Client: The target is the bacterial response regulator PleD, with this sequence: MISPTDILHGKVLIVDDLEANTLLLERMLRGAGYVAITSTMNPGEVCALHLKNHYDLILLDLQMPGMDGFHVMEELRTIEPNGYLPVLVITAQPDHKLRALKAGAKDFISKPFDLADVLARVNNMLEVRLLHMEAKNYSKTLEQKIQEVEASRALIVRGN

The starting design is an 81-residue minibinder: MTERQKKKLNLYLRLSAMGGSEYLVKELGEDTVEEILKEDIDDETFNKLYAEFYKEFIGKSTEEEHKEYIEKLKKVLEEEQ

Predicted starting complex, target first:
């Protein structure tokens, strides 16, 4: 089962090219008790950082000069092909919401930031991510036990 | 927290709820905004103040109010020298 403490230890990456936004979001999350927060102002680093650090949630600003936030989402889909790495998109415009969802975003938040909205969405997305990882691990455990039973049955049949 | 720090944060948070960080960076400069956001106040207190001003002011501002509050904040920043 996923505890509130497990959620607060979820690894979060914040991606926004404006430091004022990363600082604000960092303060919001730290003030709510999240302890594993990293930020970058360089969207080109996102995939490398994720491969190294294995984040549970990425907050991604779509309005970054140079590298399109949609491009970052596509690259993340390539390195996490099962689609269970949640991306929470930051957008100021309603027409970007549909495009972000089609590109694989799980949810969105708007600027200026509503603290209650940010915290609710981060909590929910981390919980879903952690539940998915728990289910994946349990499925792996069951496969191992099935292989052990099948091996034991084969040995008993041969011994007789 | 000093009364001056409180006044500065209150004006900043009101402006942030009205126009967001991009507007504030345009009007005050990135270094000034970062300094205010790094103000020595714990994160829980910061969040409480932010939520209060967001609830009070979101969707209620006019261009004249933006200008009034930005000038007040600039005055507070000048007095800190």
């Amino acid at each position: 089962m996923i505890s509130p403490t497990d959620i607060l230890h979820g690894k979060v990456l914040i991606v926004d090219d404006l430091e004022a936004n990363t600082l604000l979001l960092e303060r919001m999350l730290r003030g709510a008790g999240y302890v594993a927060i990293t930020s970058t102002m360089n969207p080109g680093e996102v995939c490398a950082l994720h491969l190294k650090n294995h984040y549970d949630l990425i907050l991604l600003d779509l309005q970054m000069p140079g590298m399109d936030g949609f491009h970052v989402m596509e690259e993340l889909r390539t390195i996490e092909p099962n689609g269970y790495l949640p991306v929470l998109v930051i957008t100021a415009q309603p027409d970007h919401k549909l495009r972000a969802l089609k590109a694989g975003a799980k949810d969105f938040i708007s600027k200026p930031f509503d603290l209650a909205d940010v915290l609710a969405r981060v909590n929910n997305m981390l919980e879903v991510r952690l539940l998915h990882m728990e289910a994946k691990n349990y499925s792996k455990t069951l496969e191992q036990k099935i292989q052990e039973v099948e091996a034991s049955r084969a040995l008993i049949v041969r011994g007789n | 927290m000093t009364e001056r720090q409180k006044k500065k944060l209150n004006l900043y948070l009101r402006l942030s709820a009205m126009g967001g960080s991009e507007y504030l960076v345009k009007e005050l400069g990135e270094d000034t905004v970062e300094e205010i956001l790094k103000e020595d106040i714990d994160d829980e207190t910061f969040n409480k103040l932010y939520a209060e001003f967001y609830k009070e002011f979101i969707g209620k501002s006019t261009e004249e109010e933006h200008k009034e509050y930005i000038e007040k904040l600039k005055k507070v920043l000048e007095e800190e020298q």

Consultant: None of these binders has been made or tested, so every structure and binding effect here is a prediction.

Client: How is binding affected by Ala51→Gln in the binder?

Consultant: Positively, the predictions say. Ala51, in the binder's fourth helix, only grazes the target's Leu115. Glutamine reaches far enough to rest against that leucine and hydrogen-bond to its backbone and to the target's Asp114. A longer polar side chain seems to put these previously unmet groups to use. The binder's Asp43 also gains a salt bridge to the target's Arg30. Gln51 is carried forward.

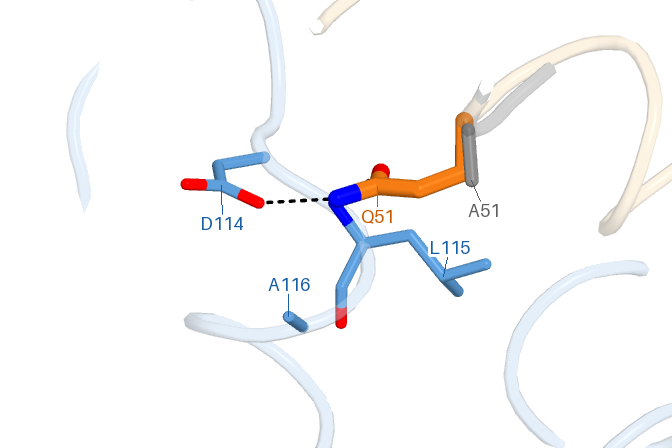
Ala51→Gln beside the target's Asp114, Leu115 and Ala116, with the old side chain gray, the new one orange and target residues blue. These views use one predicted model apiece and draw its polar contacts as dashes; a bond that most other predictions lack is treated as absent in the text.

Client: Is the Asp43→Thr variant worth pursuing for binding?

Consultant: No, it is predicted to bind far worse than the best design so far. Asp43, near the start of the fourth helix, forms salt bridges with the target's Arg27 and Arg30. With threonine, no reliable bound arrangement emerges. Its polar group sits closer to the backbone and may not reach the arginines.

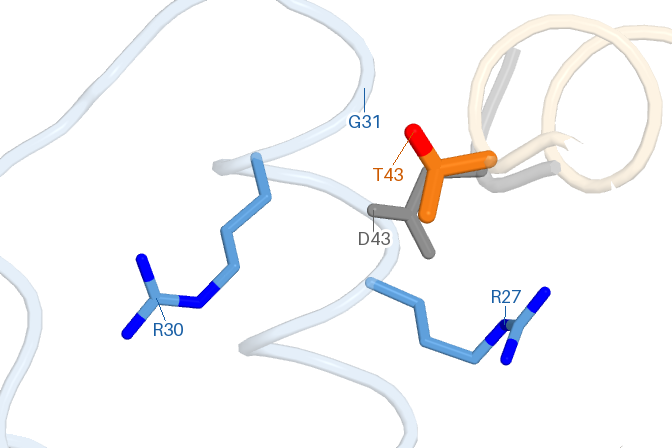
Asp43→Thr with the target's Arg27, Arg30 and Gly31.

Client: Would Asp43→Glu bind less well than the best design so far?

Consultant: Yes, much less well in the prediction, and the binder's placement becomes uncertain. Glutamate keeps the negative charge that pairs with the target's arginines but carries it one carbon farther out. Charge alone is evidently not enough.

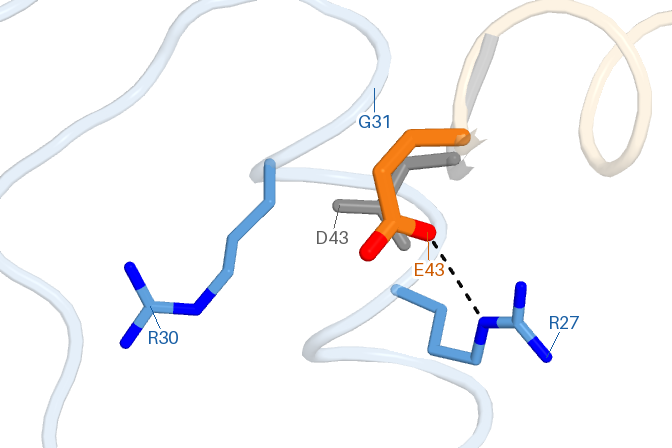
Asp43→Glu near the target's Arg27, Arg30 and Gly31.

Client: Compare Asp43→Gln with the best design so far: which binds more tightly?

Consultant: The best design so far, by a wide predicted margin. Glutamine has glutamate's length without its charge, and it too leaves the docking unresolved. The extra length may misplace its polar end relative to the target's Arg27.

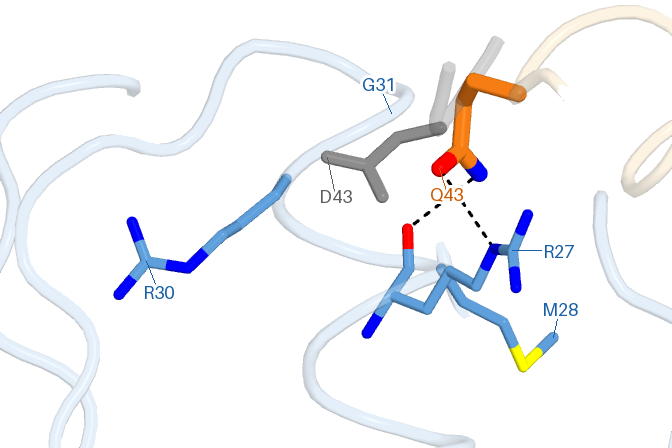
Asp43→Gln among the target's Arg27, Met28, Arg30 and Gly31.

Client: Might Glu22→Trp be expected to bind more poorly?

Consultant: Yes, far poorer binding is expected. Glu22, in the binder's second helix, lies against the target's Leu18, hydrogen-bonds to its Asn21 and forms a salt bridge with its Lys111. The variant has no dependable fit. Tryptophan could in principle cover the leucine, but it is bulky and cannot balance the lysine's charge, which probably matters at so polar a site.

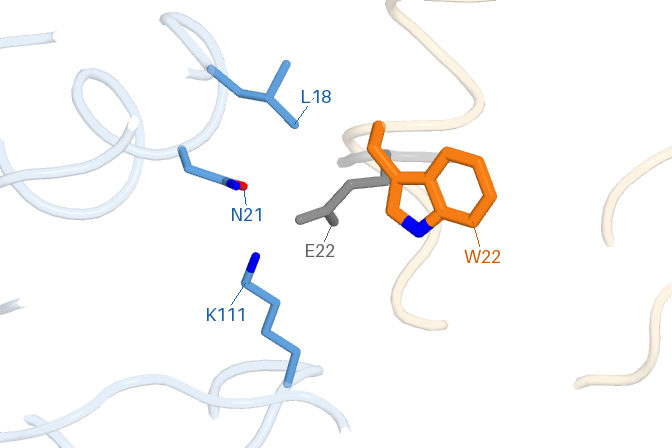
Glu22→Trp with the target's Leu18, Asn21 and Lys111.

Client: What happens to affinity when Asn47→Gln is introduced?

Consultant: Predicted affinity falls sharply. Asn47, in the fourth helix, hydrogen-bonds to the target's backbone at Arg27 and Met28 and nestles against its Met28 and Leu115. Glutamine offers the same amide, yet yields no trustworthy complex. Backbone partners have little freedom to move, so a longer side chain may overshoot them.

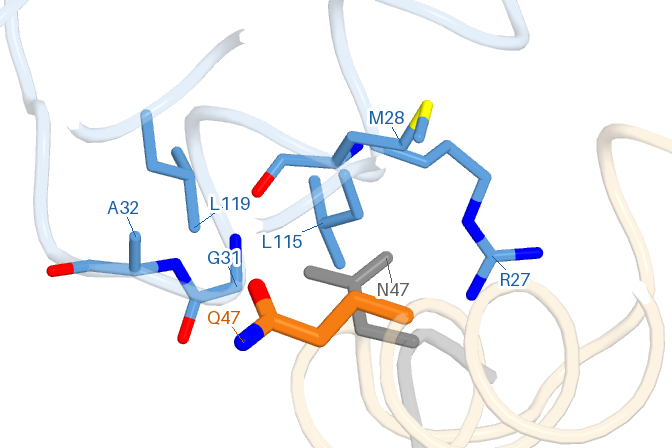
Asn47→Gln beside the target's Arg27, Met28, Gly31 and Leu115.

Client: How is binding affected by Asp43→Ser?

Consultant: Very negatively, according to the prediction, with no clear binding position. Serine is small and unbranched, so crowding is an unlikely cause. More plausibly, its hydroxyl falls short of the target arginines that aspartate engages.

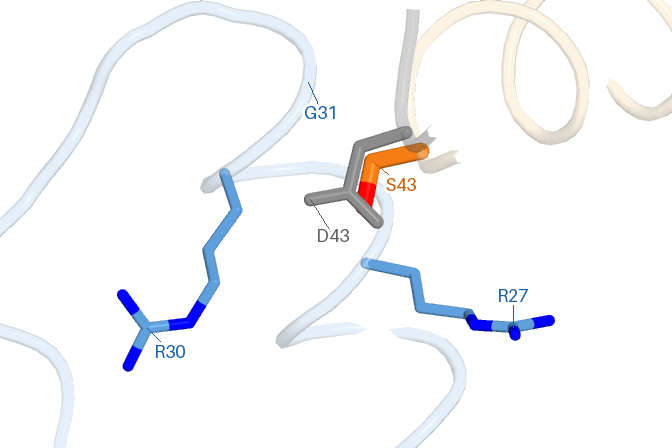
Asp43→Ser with the target's Arg27, Arg30 and Gly31.

Client: Is Phe46→Met worth pursuing?

Consultant: No, its computed binding is far weaker. Phe46, in the fourth helix, presses against the target's Leu24 and Arg27, and with methionine the binder finds no convincing seat. Both side chains are hydrophobic, which suggests this spot needs the broad, rigid face of a ring more than a flexible chain.

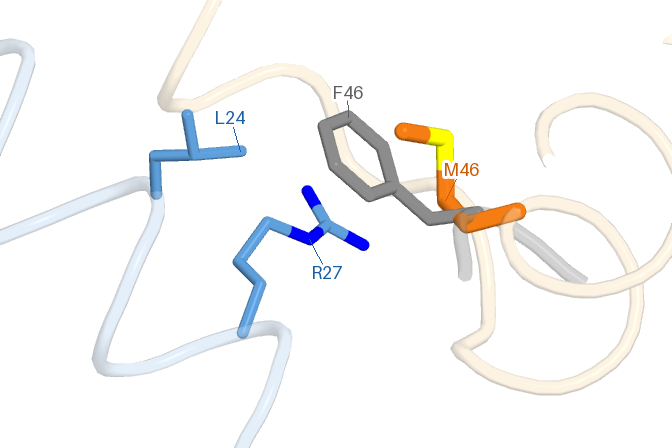
Phe46→Met, overlaid on the earlier design's pose, with the target's Leu24 and Arg27.

Client: Would Ile41→Phe bind less well than the best design so far?

Consultant: No, it is predicted to bind better. Ile41, in the loop before the fourth helix, meets the target's Arg27 only through a backbone hydrogen bond. Phenylalanine keeps that bond and also lies against the arginine. Aromatic rings pair well with arginine's flat, charged end, which may explain the gain.

Other contacts shift too. The binder's Leu37 picks up the target's Leu24, and the binder's Tyr50 trades Leu24 for Leu115. Its Asn47 loses the bond to the target's Arg27 backbone, and its Ile58 leaves the target's Pro112. Phe41 is kept.

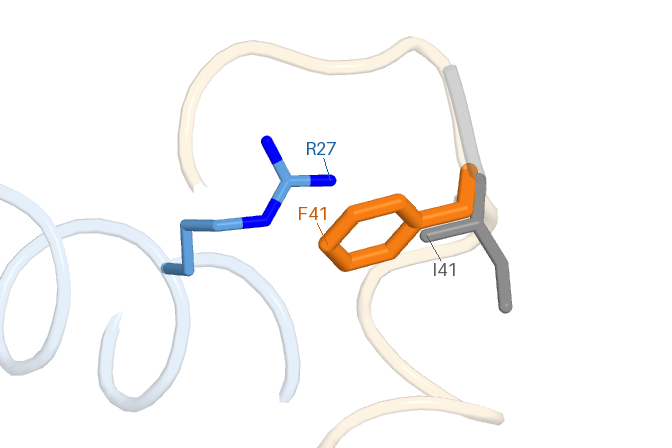
Ile41→Phe next to the target's Arg27.

Client: Between Asp43→Asn and the best design so far, which binds more tightly?

Consultant: The best design so far does, in the prediction. Asparagine, close to aspartate in size and shape, does give a defined complex. The salt bridges to the target's Arg27 and Arg30 give way to a hydrogen bond with Arg27 and simple contact with Arg30. The binder's Leu37 also loses the target's Leu24, while its Ile58 regains Pro112. The missing charge may cost something in this setting, but Asp43 has a neutral mimic that at least holds the binder in place.

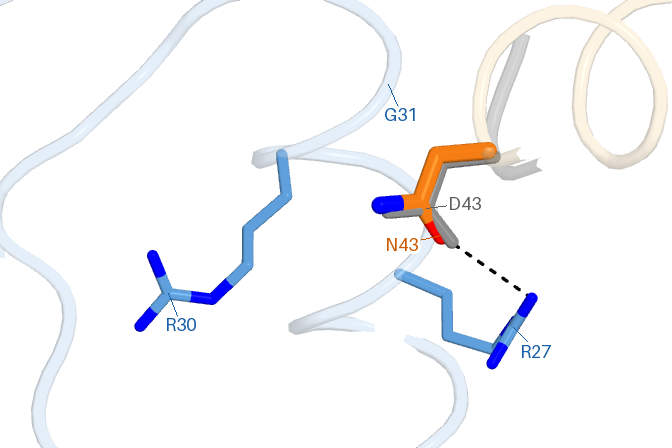
Asp43→Asn near the target's Arg27, Arg30 and Gly31.

Client: Might Val25→Gln be expected to bind more poorly?

Consultant: Yes, it should bind much more poorly. Val25, in the second helix, makes a hydrophobic contact with the target's Leu18. With glutamine, the predicted docking is unreliable. A leucine offers an amide nothing to bond with, so a compact nonpolar partner probably suits it better.

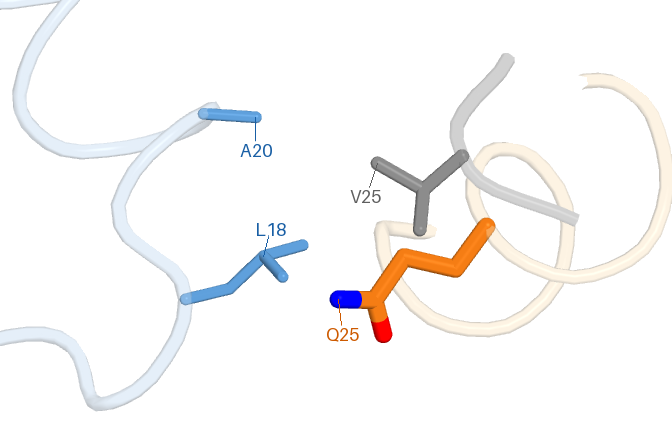
Val25→Gln, superimposed on the earlier design's pose, with the target's Leu18 and Ala20.

Client: What happens to affinity with Leu37→Glu?

Consultant: Computed affinity drops steeply, and no credible complex forms. Leu37, in the third helix, sits against the target's Ala20, Leu23 and Leu24 and makes a backbone hydrogen bond with its Arg27. Glutamate would bury a charge in that hydrophobic patch, a cost the nearby arginine apparently cannot repay.

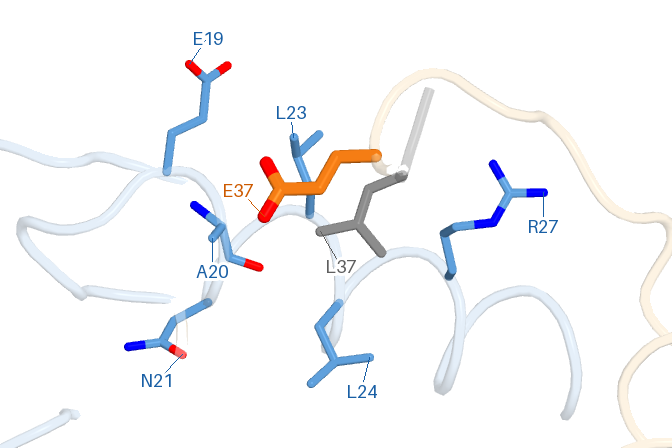
Leu37→Glu, placed on the earlier design's pose, among the target's Ala20, Leu23, Leu24 and Arg27.

Client: How is binding affected by Glu34→Asn?

Consultant: Positively, in the prediction. Glu34, also in the third helix, touches the target's Glu19 and Leu23, putting like charges close together. Asparagine keeps those contacts and hydrogen-bonds to Glu19 and to the backbone of the target's Ala20. Replacing repulsion with hydrogen bonding is the likely benefit, even though the binder's Glu30 now comes near Glu19. Asn34 joins the best design so far.

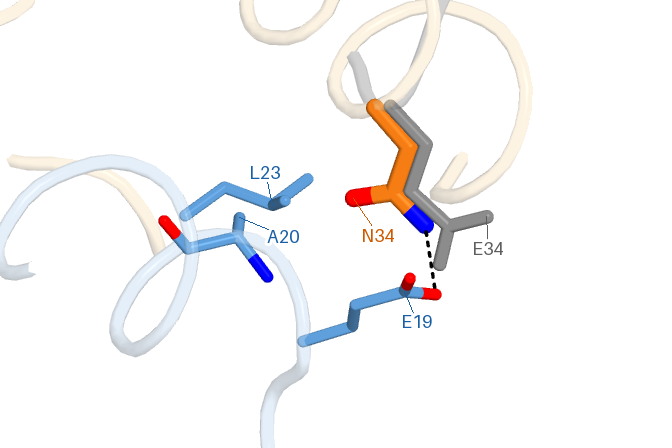
Glu34→Asn beside the target's Glu19, Ala20 and Leu23.

Client: With Asn34 in place, is Asp43→Asn worth pursuing?

Consultant: Not for binding, which is predicted to be about unchanged. Again, salt bridges to the target's Arg27 and Arg30 become a hydrogen bond to Arg27 and contact with Arg30, this time with no shifts elsewhere. The contacts don't settle why the earlier penalty disappears. Taken together, the substitutions here suggest that aspartate's length and shape matter more than its charge. Asp43 stays.

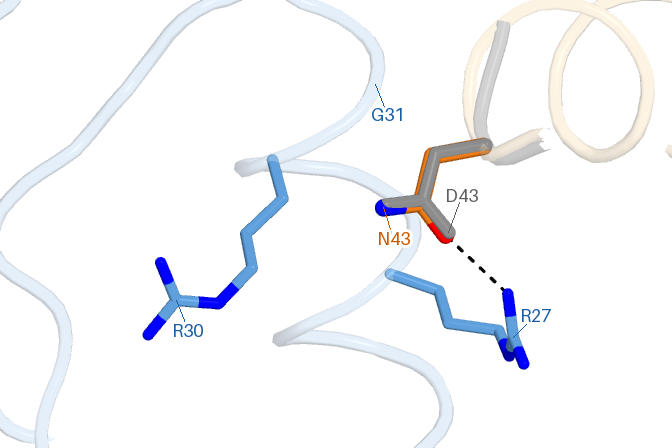
Asp43→Asn in the Asn34 design, with the target's Arg27, Arg30 and Gly31.

Client: Would Tyr50→Ile together with Gln51→Tyr bind less well than the best design so far?

Consultant: Yes, far less well by prediction, with no well-defined complex. In the fourth helix, Tyr50 covers the target's Leu24, Met28, Phe113 and Leu115 and hydrogen-bonds to the Phe113 backbone. Isoleucine lacks both the ring and the hydroxyl. Tyrosine at 51, meanwhile, may be unable to reproduce glutamine's bonds to the target's Asp114 and Leu115 backbone. Either substitution, or both, could be responsible.

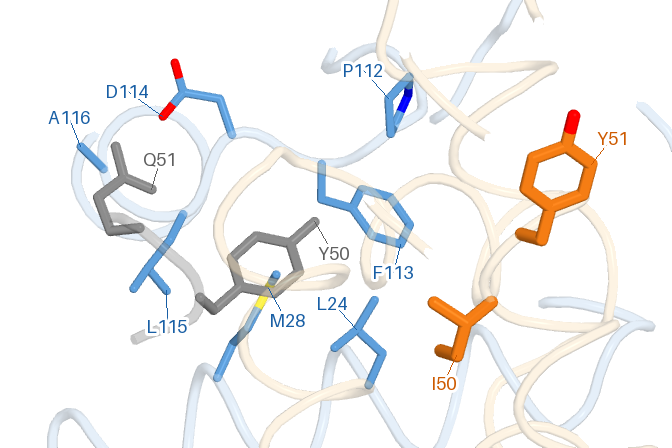
Tyr50→Ile and Gln51→Tyr, overlaid on the earlier design's pose, with the target's Leu24, Met28, Phe113, Asp114 and Leu115.

Client: Compare a variant carrying Ile58→Gly and His66→Arg with the best design so far: which binds more tightly?

Consultant: The variant is predicted to. Ile58, in the loop after the fourth helix, is back against the target's Pro112 going into this round, and glycine gives up that contact. Position 66, in the fifth helix, makes no lasting contact with the target as histidine or arginine. The binder's Phe46 gains the target's Met28, while its Tyr54 loses Pro112. These contacts don't explain the improvement, and neither substitution can be credited alone. Both are kept.

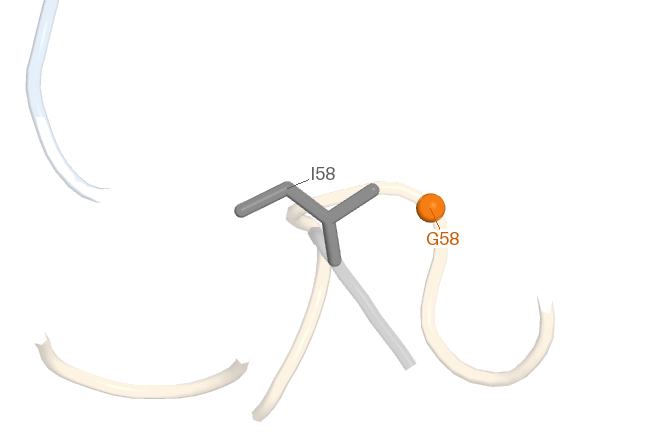
Ile58→Gly, with the old binder laid onto the new pose and no target residue close enough to show.

Client: Which design comes out best overall?

Consultant: That last variant, which is predicted to bind far better than the starting design, with a confidently modelled interface. It carries Glu34→Asn, Ile41→Phe, Ala51→Gln, Ile58→Gly and His66→Arg.

Its sequence is: MTERQKKKLNLYLRLSAMGGSEYLVKELGEDTVNEILKEDFDDETFNKLYQEFYKEFGGKSTEEERKEYIEKLKKVLEEEQ

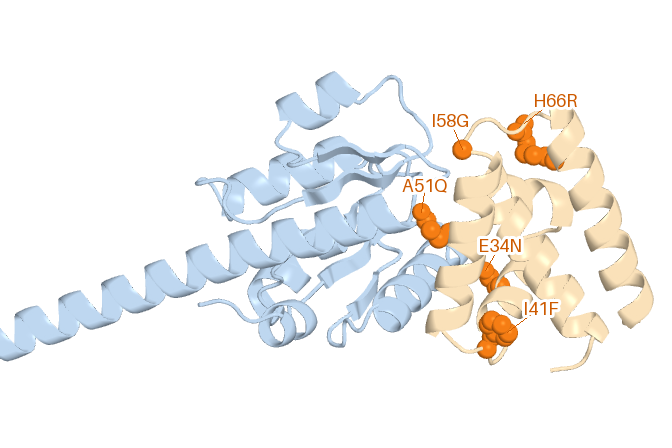
The whole final complex, with the target pale blue, the binder pale orange and side chains that differ from the start as orange spheres.

Client: So what does this target want from a binder?

Consultant: The predictions favor hydrophobic cover for its exposed nonpolar residues: the binder's Val25 on Leu18, Leu37 on Ala20, Leu23 and Leu24, and the rings of Phe46 and Tyr50 across Leu24, Met28, Phe113 and Leu115, though Tyr50 is never changed alone. The target's Arg27 is a hub, met by the binder's loop backbone, by aromatic rings at 41 and 46, and by aspartate at 43, where only asparagine comes close as a replacement.

Around that core, they favor polar side chains of just the right reach: the binder's Glu22 for the target's Asn21 and Lys111, neutral Asn34 for Glu19, Asn47 for the Met28 backbone, and Gln51 for Asp114 and the Leu115 backbone. Contact with the target's Pro112 appears dispensable.

They weigh against an acid at binder position 34, polar or charged residues at 25 and 37, a bulky aromatic at 22, and losing the ring at 46. They also warn against assuming that similar chemistry is enough: at 43 and 47, one extra carbon sharply weakens predicted binding.